Scientist: A phenylalanine sits in a loop just past a helix of our target, an FMN-binding domain-containing protein. How does the nanobody meet it?

Target sequence: MKKMLFILTFLINVLSFSALKNGIYSVEKKYDGNWSSFVKLTIKDGKIIGAQYDRRNQNGELFSMSQSSFRDVSLEISRNLVNTQNVNSVTGKDAKALSEFKELSNFLINKANNGEVGEFKM

Starting nanobody: QVQLVESGGGLVQAGGSLRLSCAASGSTSSIARMGWYRQAPGKERELVAAINVYVGLTYYADSVKGRFTISRDNAKNTVYLQMNSLKPEDTAVYYCAALDAKTETVYWGQGTQVTVSS

A model of the two together, with the target as the first chain:
């Protein structure tokens, strides 16, 4: 009994030291009208090695493909995240897009910390 | 092959502060998480605080929340544990730990003694 509880407590402490789980994480959130915003993060060995932020409509068309100013912002903040690894220090010209990106990215990082790989809706 | 060297332990009065340092050297490119465990006499080693080296996400045990702060200096491959409002029950050997995310190996330092007197 005591030895089993001791071993279980030790394993729990070791498991809480785990790195972010490797995988591809995505989250979608309704934006406005026919558009939804999404973030996709690729995590490997504790790093964010890829990031995508965009909006898509019901037909799957990307907002960045028709709106060059939004495409520039999306690329800037996504690259900034991969370069800095710190969601909350990411900067960008569009405050609304930046705030949305941070919200969705933090959601996914928490999923990765809990080992919950997958596709999510907020 | 990762070496961890702790420093900053010692004797302090209750209510006082200490700052622990852990310098990592060797093949550190795959180290994704660093942290501090402690072990008091007759007790199990417990995780106190941890930080994800790249994304900066932190963890704290409930017993130290609000009193201890973990941070990292990226330029020095060093993590710090700022321990404020120390209590006699914080008395323990504090061990630095580092997780290699690629191999899932945990490296350990030799430990540094922290003694909090009433």
């Amino acid at each position: 009994m005591k030895k089993m509880l001791f071993i279980l407590t030790f394993l729990i402490n070791v498991l809480s030291f785990s790195a972010l789980k490797n995988g591809i994480y995505s989250v979608e959130k309704k934006y406005d009208g026919n558009w939804s915003s999404f973030v996709k993060l690729t995590i490997k060995d504790g790093k964010i090695i890829g990031a995508q932020y965009d909006r898509r409509n019901q037909n799957g068309e990307l907002f960045s493909m028709s709106q060059s100013s939004f495409r520039d912002v999306s690329l800037e903040i996504s690259r900034n995240l991969v370069n800095t690894q710190n969601v909350n220090s990411v900067t960008g010209k569009d405050a609304k897009a930046l705030s949305e990106f941070k919200e969705l990215s933090n959601f996914l990082i928490n999923k990765a910390n809990n080992g919950e790989v997958g596709e999510f809706k907020m | 092959q990762v070496q961890l060297v702790e420093s900053g332990g010692g004797l302090v009065q209750a209510g006082g502060s200490l700052r622990l340092s852990c310098a990592a050297s060797g093949s550190t490119s795959s180290i994704a998480r660093m942290g501090w465990y402690r072990q008091a006499p007759g007790k199990e080693r417990e995780l106190v605080a941890a930080i994800n080296v790249y994304v900066g996400l932190t963890y704290y045990a409930d017993s130290v929340k609000g009193r201890f702060t973990i941070s990292r200096d990226n330029a020095k491959n060093t993590v710090y544990l700022q321990m404020n409002s120390l209590k006699p029950e914080d008395t323990a050997v504090y061990y630095c730990a580092a997780l290699d995310a690629k191999t899932e190996t945990v490296y350990w330092g030799q430990g540094t003694q922290v003694t909090v007197s009433s």

Colleague: That is the target's Phe17, and the binder surrounds it with Arg33, Tyr37, Leu47, Ala50, Ala97, Leu99 and Val106. Numbering is sequential along each chain, without an antibody scheme. All structures and binding outcomes here are computed, not measured.

Scientist: What does R33K do in CDR1?

Colleague: Predicted binding is stronger, making this the running best. Arginine hydrogen-bonds to the target's backbone at Ser16 and Phe17. Lysine still lies against Phe17 but bonds to the Ser18 backbone and Asn113, perhaps because its compact tip fits better. The binder's Asn52 also gains a bond to Asn113, and its Leu57 reaches the target's Ile109.

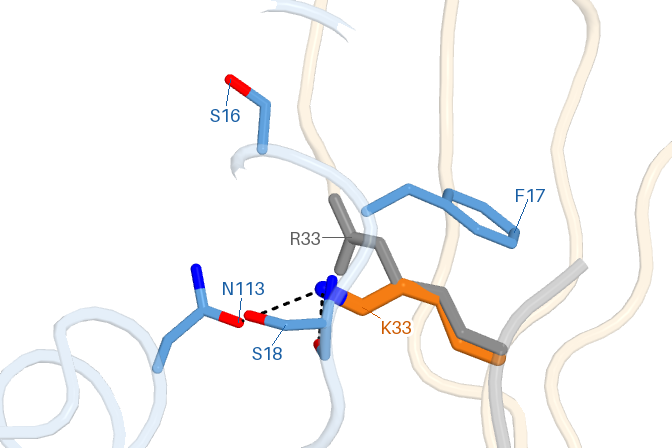
R33K near the target's Ser16, Phe17, Ser18 and Asn113, with the old side chain gray, the new one orange and target residues blue. The close-ups each come from a single predicted structure, whose polar contacts are dashed; the text follows the consensus of the predictions, so the two can differ.

Scientist: And G35S, also in CDR1?

Colleague: Predicted binding is much weaker. Glycine grazes the target's Phe17, while serine makes no lasting contact and the binder's Ala50 slips off that ring. There may be no room for a side chain.

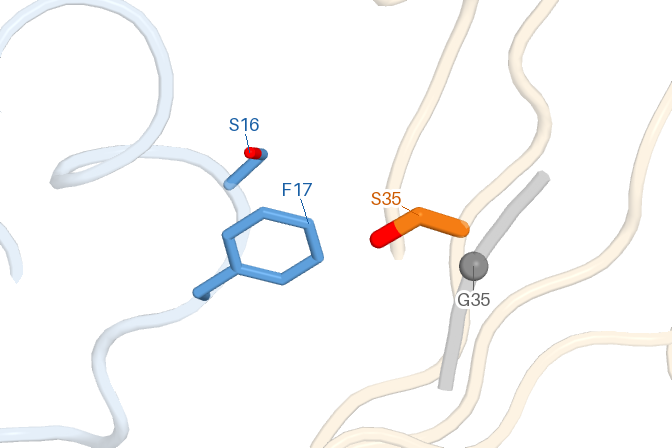
G35S beside the target's Ser16 and Phe17.

Scientist: What about L99I in CDR3?

Colleague: It is expected to enhance affinity and joins the running best. Isoleucine keeps the target's Phe17 and Ser18 but gives up Ala19, and the binder's Lys33 settles against Ser18. Branching nearer the backbone may suit this loop.

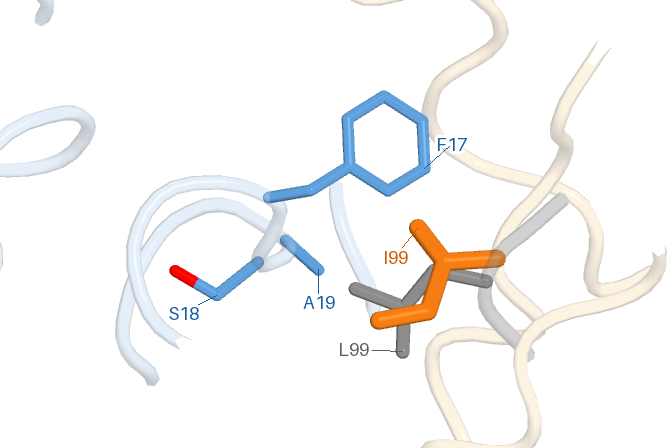
L99I with the target's Phe17, Ser18 and Ala19.

Scientist: How does L57V fare in CDR2?

Colleague: Predicted binding is reduced. Leucine spans Ile109, Asn110 and Asn113 on a target helix. Valine misses Asn110, probably for lack of reach, and the binder's Lys33 loses its bond to Asn113.

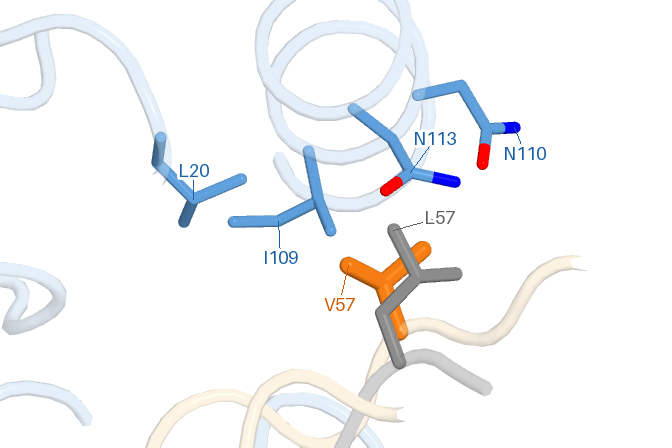
L57V with the target's Ile109, Asn110 and Asn113.

Scientist: And V55I, in the same loop?

Colleague: It is predicted to impair binding severely. Valine nestles against the target's Leu20 and Ile48, whereas isoleucine trades Leu20 for Ile109. The binder's Lys33 and Asn52 both lose their bonds to Asn113, suggesting that the extra carbon displaces the loop.

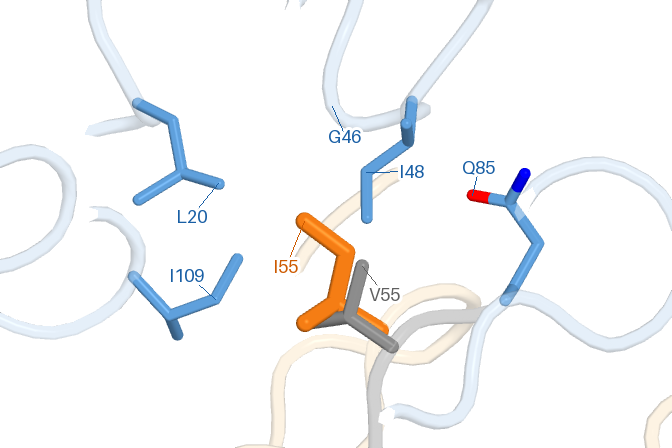
V55I among the target's Leu20, Ile48 and Ile109.

Scientist: What happens with N52T in CDR2?

Colleague: Predicted binding is far weaker. Threonine retains the contact with the target's Leu20 but loses asparagine's hydrogen bond to Asn113. Its hydroxyl probably falls short.

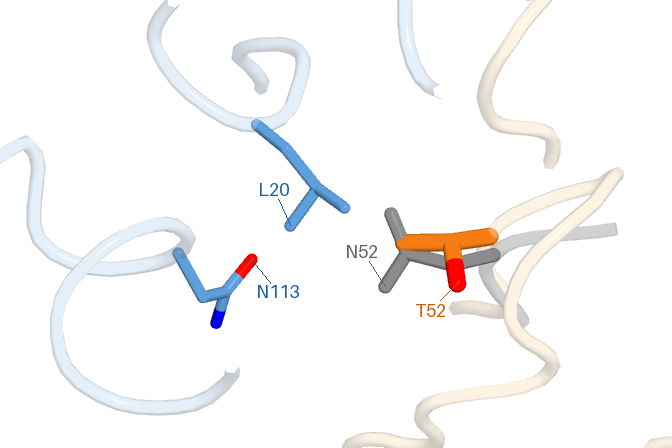
N52T near the target's Leu20 and Asn113.

Scientist: And N52I?

Colleague: That is expected to reduce affinity greatly, and no reliable arrangement of the complex emerges. Isoleucine's side chain cannot hydrogen-bond to the target's Asn113, which may contribute.

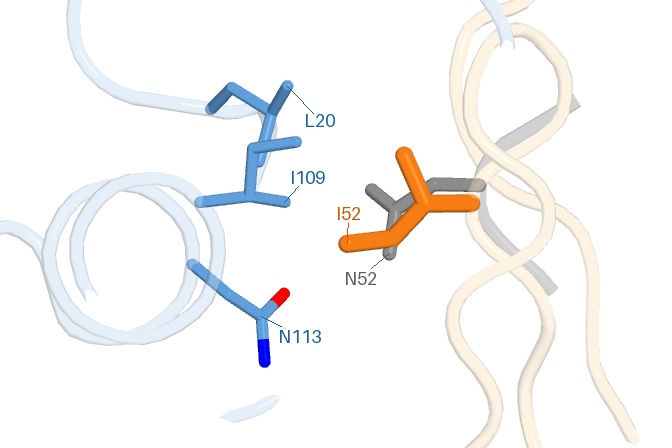
N52I with the target's Leu20, Ile109 and Asn113.

Scientist: What does L57S do?

Colleague: Predicted binding is sharply reduced. Serine hydrogen-bonds to the target's Asn113, but leucine's packing along the helix disappears, as does the bond from the binder's Lys33 to Asn113. Together with valine, this suggests that hydrophobic reach matters here.

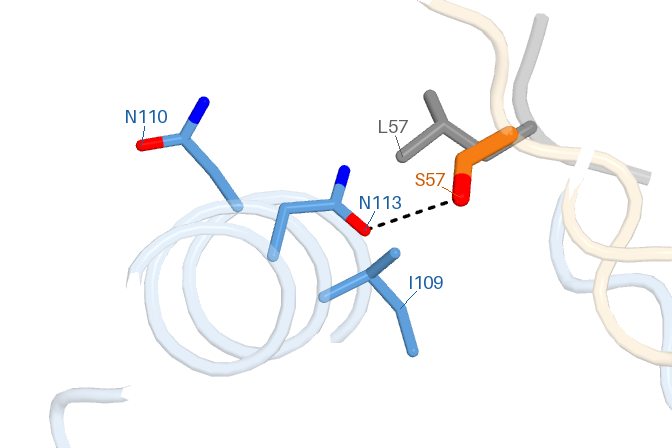
L57S beside the target's Ile109, Asn110 and Asn113.

Scientist: How about K33I together with V55N?

Colleague: Predicted binding is much weaker, and the binder's placement is uncertain. The pair removes lysine's hydrogen-bonding tip and puts an amide where valine met the target's Leu20 and Ile48. Either could be responsible.

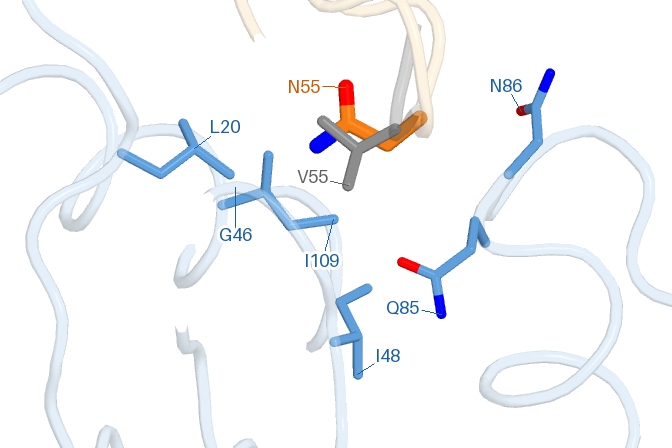
V55N, laid onto the earlier design's pose, near the target's Leu20 and Ile48.

Scientist: What about Y54S in CDR2?

Colleague: It is predicted to impair binding. Tyrosine rests on the target's Lys47 and Gln85, while serine keeps only Gln85. The ring likely offers a useful surface for lysine's carbon chain.

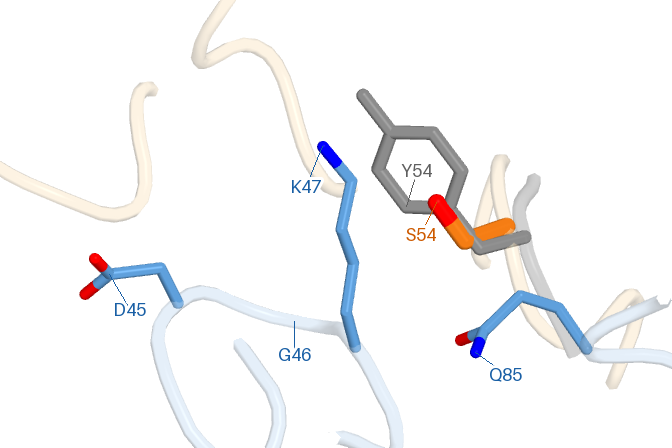
Y54S with the target's Lys47 and Gln85.

Scientist: And G35S combined with A101G in CDR3?

Colleague: Predicted binding is greatly reduced. Serine again finds no stable partner, and glycine only brushes the target's Asp45, where alanine packed. G35S alone is already very costly, so A101G's share is unclear.

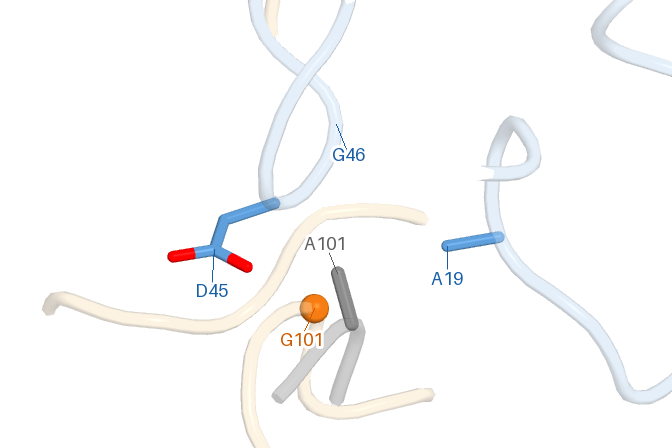
A101G near the target's Ala19, Asp45 and Gly46.

Scientist: What comes of N52Q with A97V in CDR3?

Colleague: Predicted binding is improved, and both enter the running best. The longer glutamine keeps the target's Leu20 and Asn113, adding contact with Ala19 and a hydrogen bond to the Ser18 backbone. Valine, like alanine, sits against Phe17. The binder's Lys33 loses Asn113 and its Val106 leaves Phe17, while its Arg45 gains the target's Phe10. Neither mutation can be credited separately.

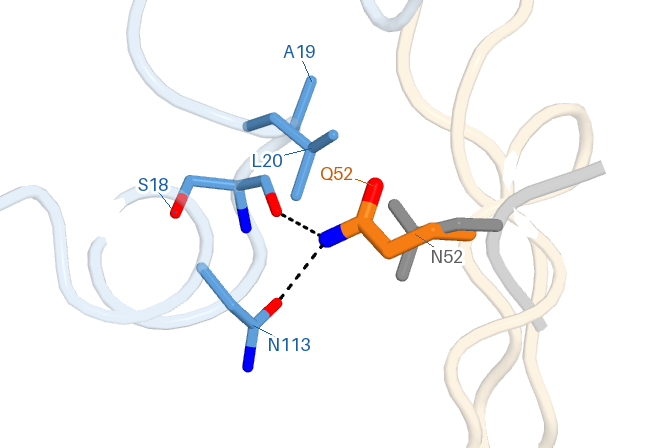
N52Q with the target's Ser18, Ala19, Leu20 and Asn113.

Scientist: And Y54I with V97I?

Colleague: This design is expected to reduce affinity. Ile54 still meets the target's Lys47 and Gln85, and Ile97 still meets Phe17, but the binder's Tyr37 loses that ring. Crowding around Phe17 is one possibility, the missing tyrosine at position 54 another.

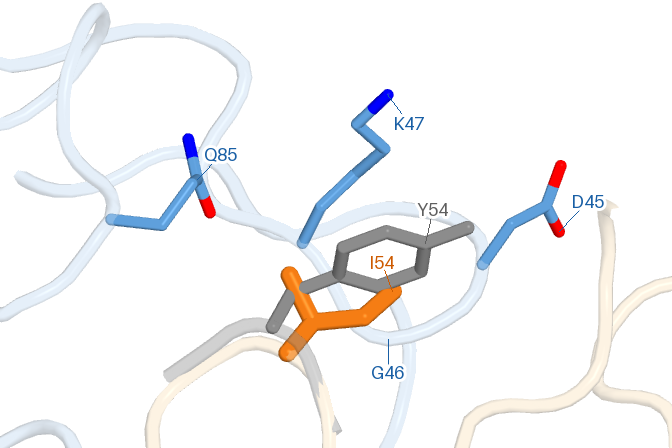
Y54I beside the target's Lys47 and Gln85.

Scientist: What does V55S do?

Colleague: Predicted binding is far weaker. Serine's backbone hydrogen-bonds to the target's Asn86, but packing on Leu20 and Ile48 is gone, and the binder's Gln52 lets go of Ser18 and Ala19. Given the isoleucine result, this spot seems to need both hydrophobicity and a close size match.

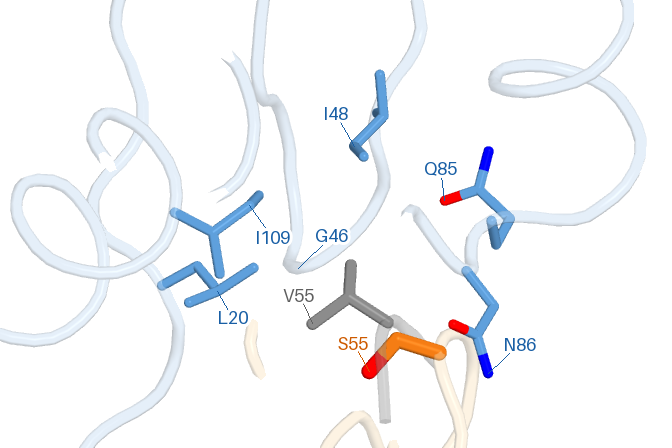
V55S near the target's Leu20, Ile48 and Asn86.

Scientist: How does Y54L with V97T fare?

Colleague: The pair is predicted to impair binding badly, leaving no dependable model of the complex. It removes the ring by the target's Lys47 and introduces a hydroxyl near Phe17, but their effects cannot be separated.

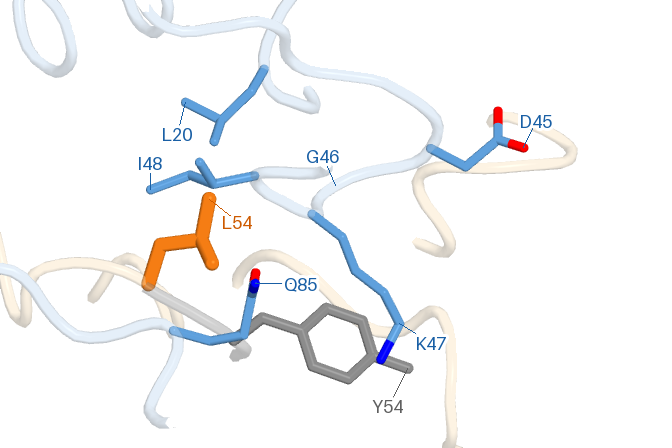
Y54L with the target's Lys47 and Gln85.

Scientist: And A32Y in CDR1?

Colleague: Predicted binding is much reduced. Alanine lightly touches the target's Ala19, Asp45 and Gly46. Tyrosine finds no consistent partner and the binder shifts, pulling its Tyr37 and Leu47 off Phe17 as its Ala50 and Tyr59 move on. The ring is probably too large for the original fit.

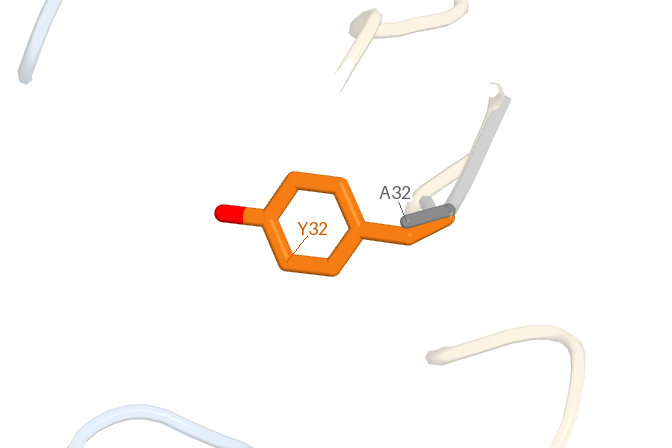
A32Y, with the old binder laid onto the new pose and no target residue close enough to draw.

Scientist: What about Y54D with I99W?

Colleague: They are expected to reduce affinity substantially, and no convincing pose appears. Aspartate discards the aromatic surface facing the target's Lys47, and tryptophan may crowd Phe17 and Ser18, though the cause is unresolved.

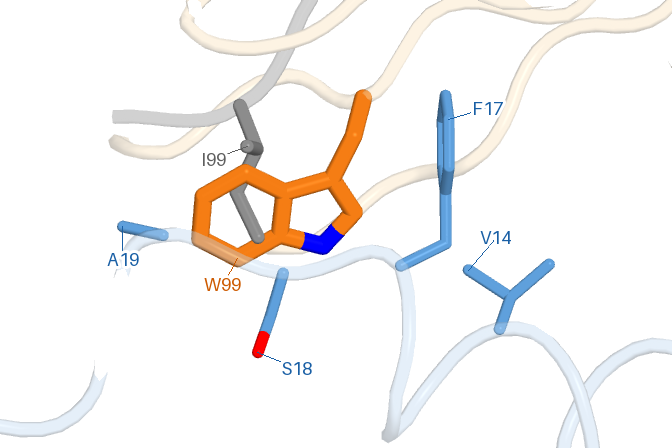
I99W near the target's Phe17, Ser18 and Ala19.

Scientist: And A50Q in CDR2?

Colleague: Predicted binding is far weaker. Glutamine presses on the target's Phe17, which alanine only skims. But the binder's Leu47 loses that ring, and its Tyr37 and Gln52 lose hydrogen bonds to the target's backbone. The added bulk seems to wedge the partners apart.

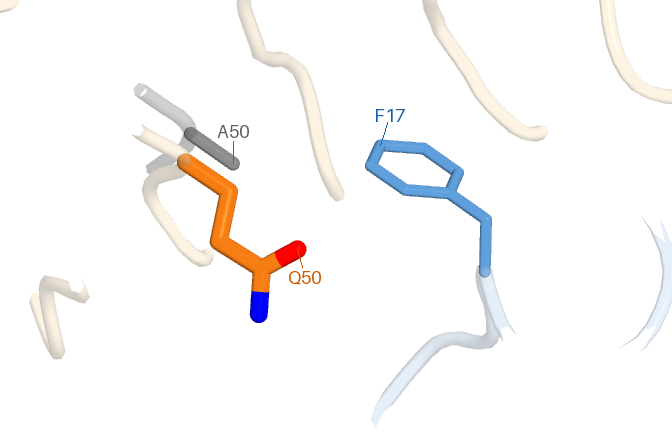
A50Q against the target's Phe17.

Scientist: What happens with A32Y plus A101Y?

Colleague: Predicted binding is greatly reduced, with no trustworthy placement. Both alanines lay near the target's Asp45, where large rings may not fit. A32Y is very damaging alone, so this says little about A101Y.

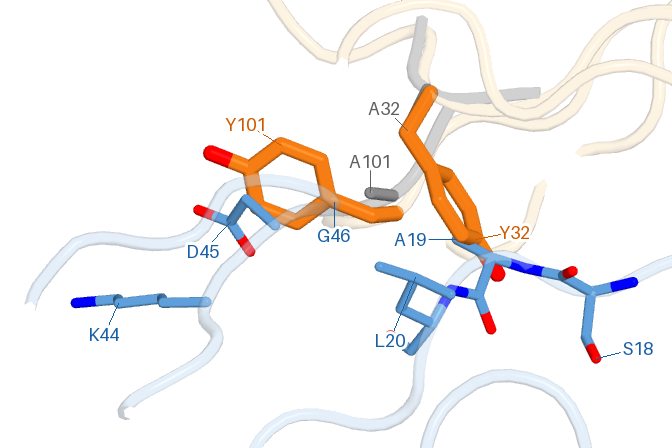
A101Y and A32Y, laid onto the earlier design's pose, near the target's Ala19, Asp45 and Gly46.

Scientist: Which design is best overall?

Colleague: The one carrying R33K, N52Q, A97V and L99I. Its predicted binding is much stronger than the starting nanobody's, and its interface is modelled with confidence.

Final sequence: QVQLVESGGGLVQAGGSLRLSCAASGSTSSIAKMGWYRQAPGKERELVAAIQVYVGLTYYADSVKGRFTISRDNAKNTVYLQMNSLKPEDTAVYYCVAIDAKTETVYWGQGTQVTVSS

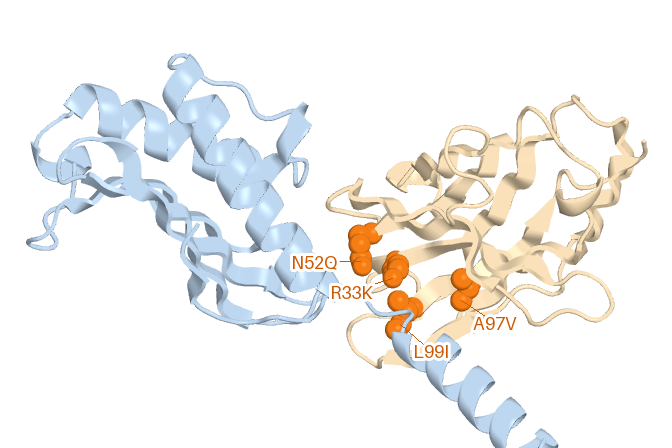
The final complex, with the target pale blue, the binder pale orange and side chains that differ from the start as orange spheres.

Scientist: So what does this target want from a binder?

Colleague: The predictions favor a snug, largely hydrophobic cradle for its Phe17, formed by the binder's Tyr37, Leu47, Val97, Ile99 and the stem of Lys33, with Gly35 and Ala50 leaving room. They also favor polar side chains long enough to hydrogen-bond: Lys33 and Gln52 reach the target's Ser18 backbone, Gln52 its Asn113, and Tyr37 its Asn13 backbone.

In CDR2, they prefer Val55 against the target's Leu20 and Ile48, Leu57 along the helix at Ile109 and Asn113, and Tyr54 over Lys47 and Gln85. They argue against enlarging binder positions 32, 35 and 50, putting threonine or isoleucine at 52, resizing 55, or trading the packing at 55 or 57 for a hydrogen bond.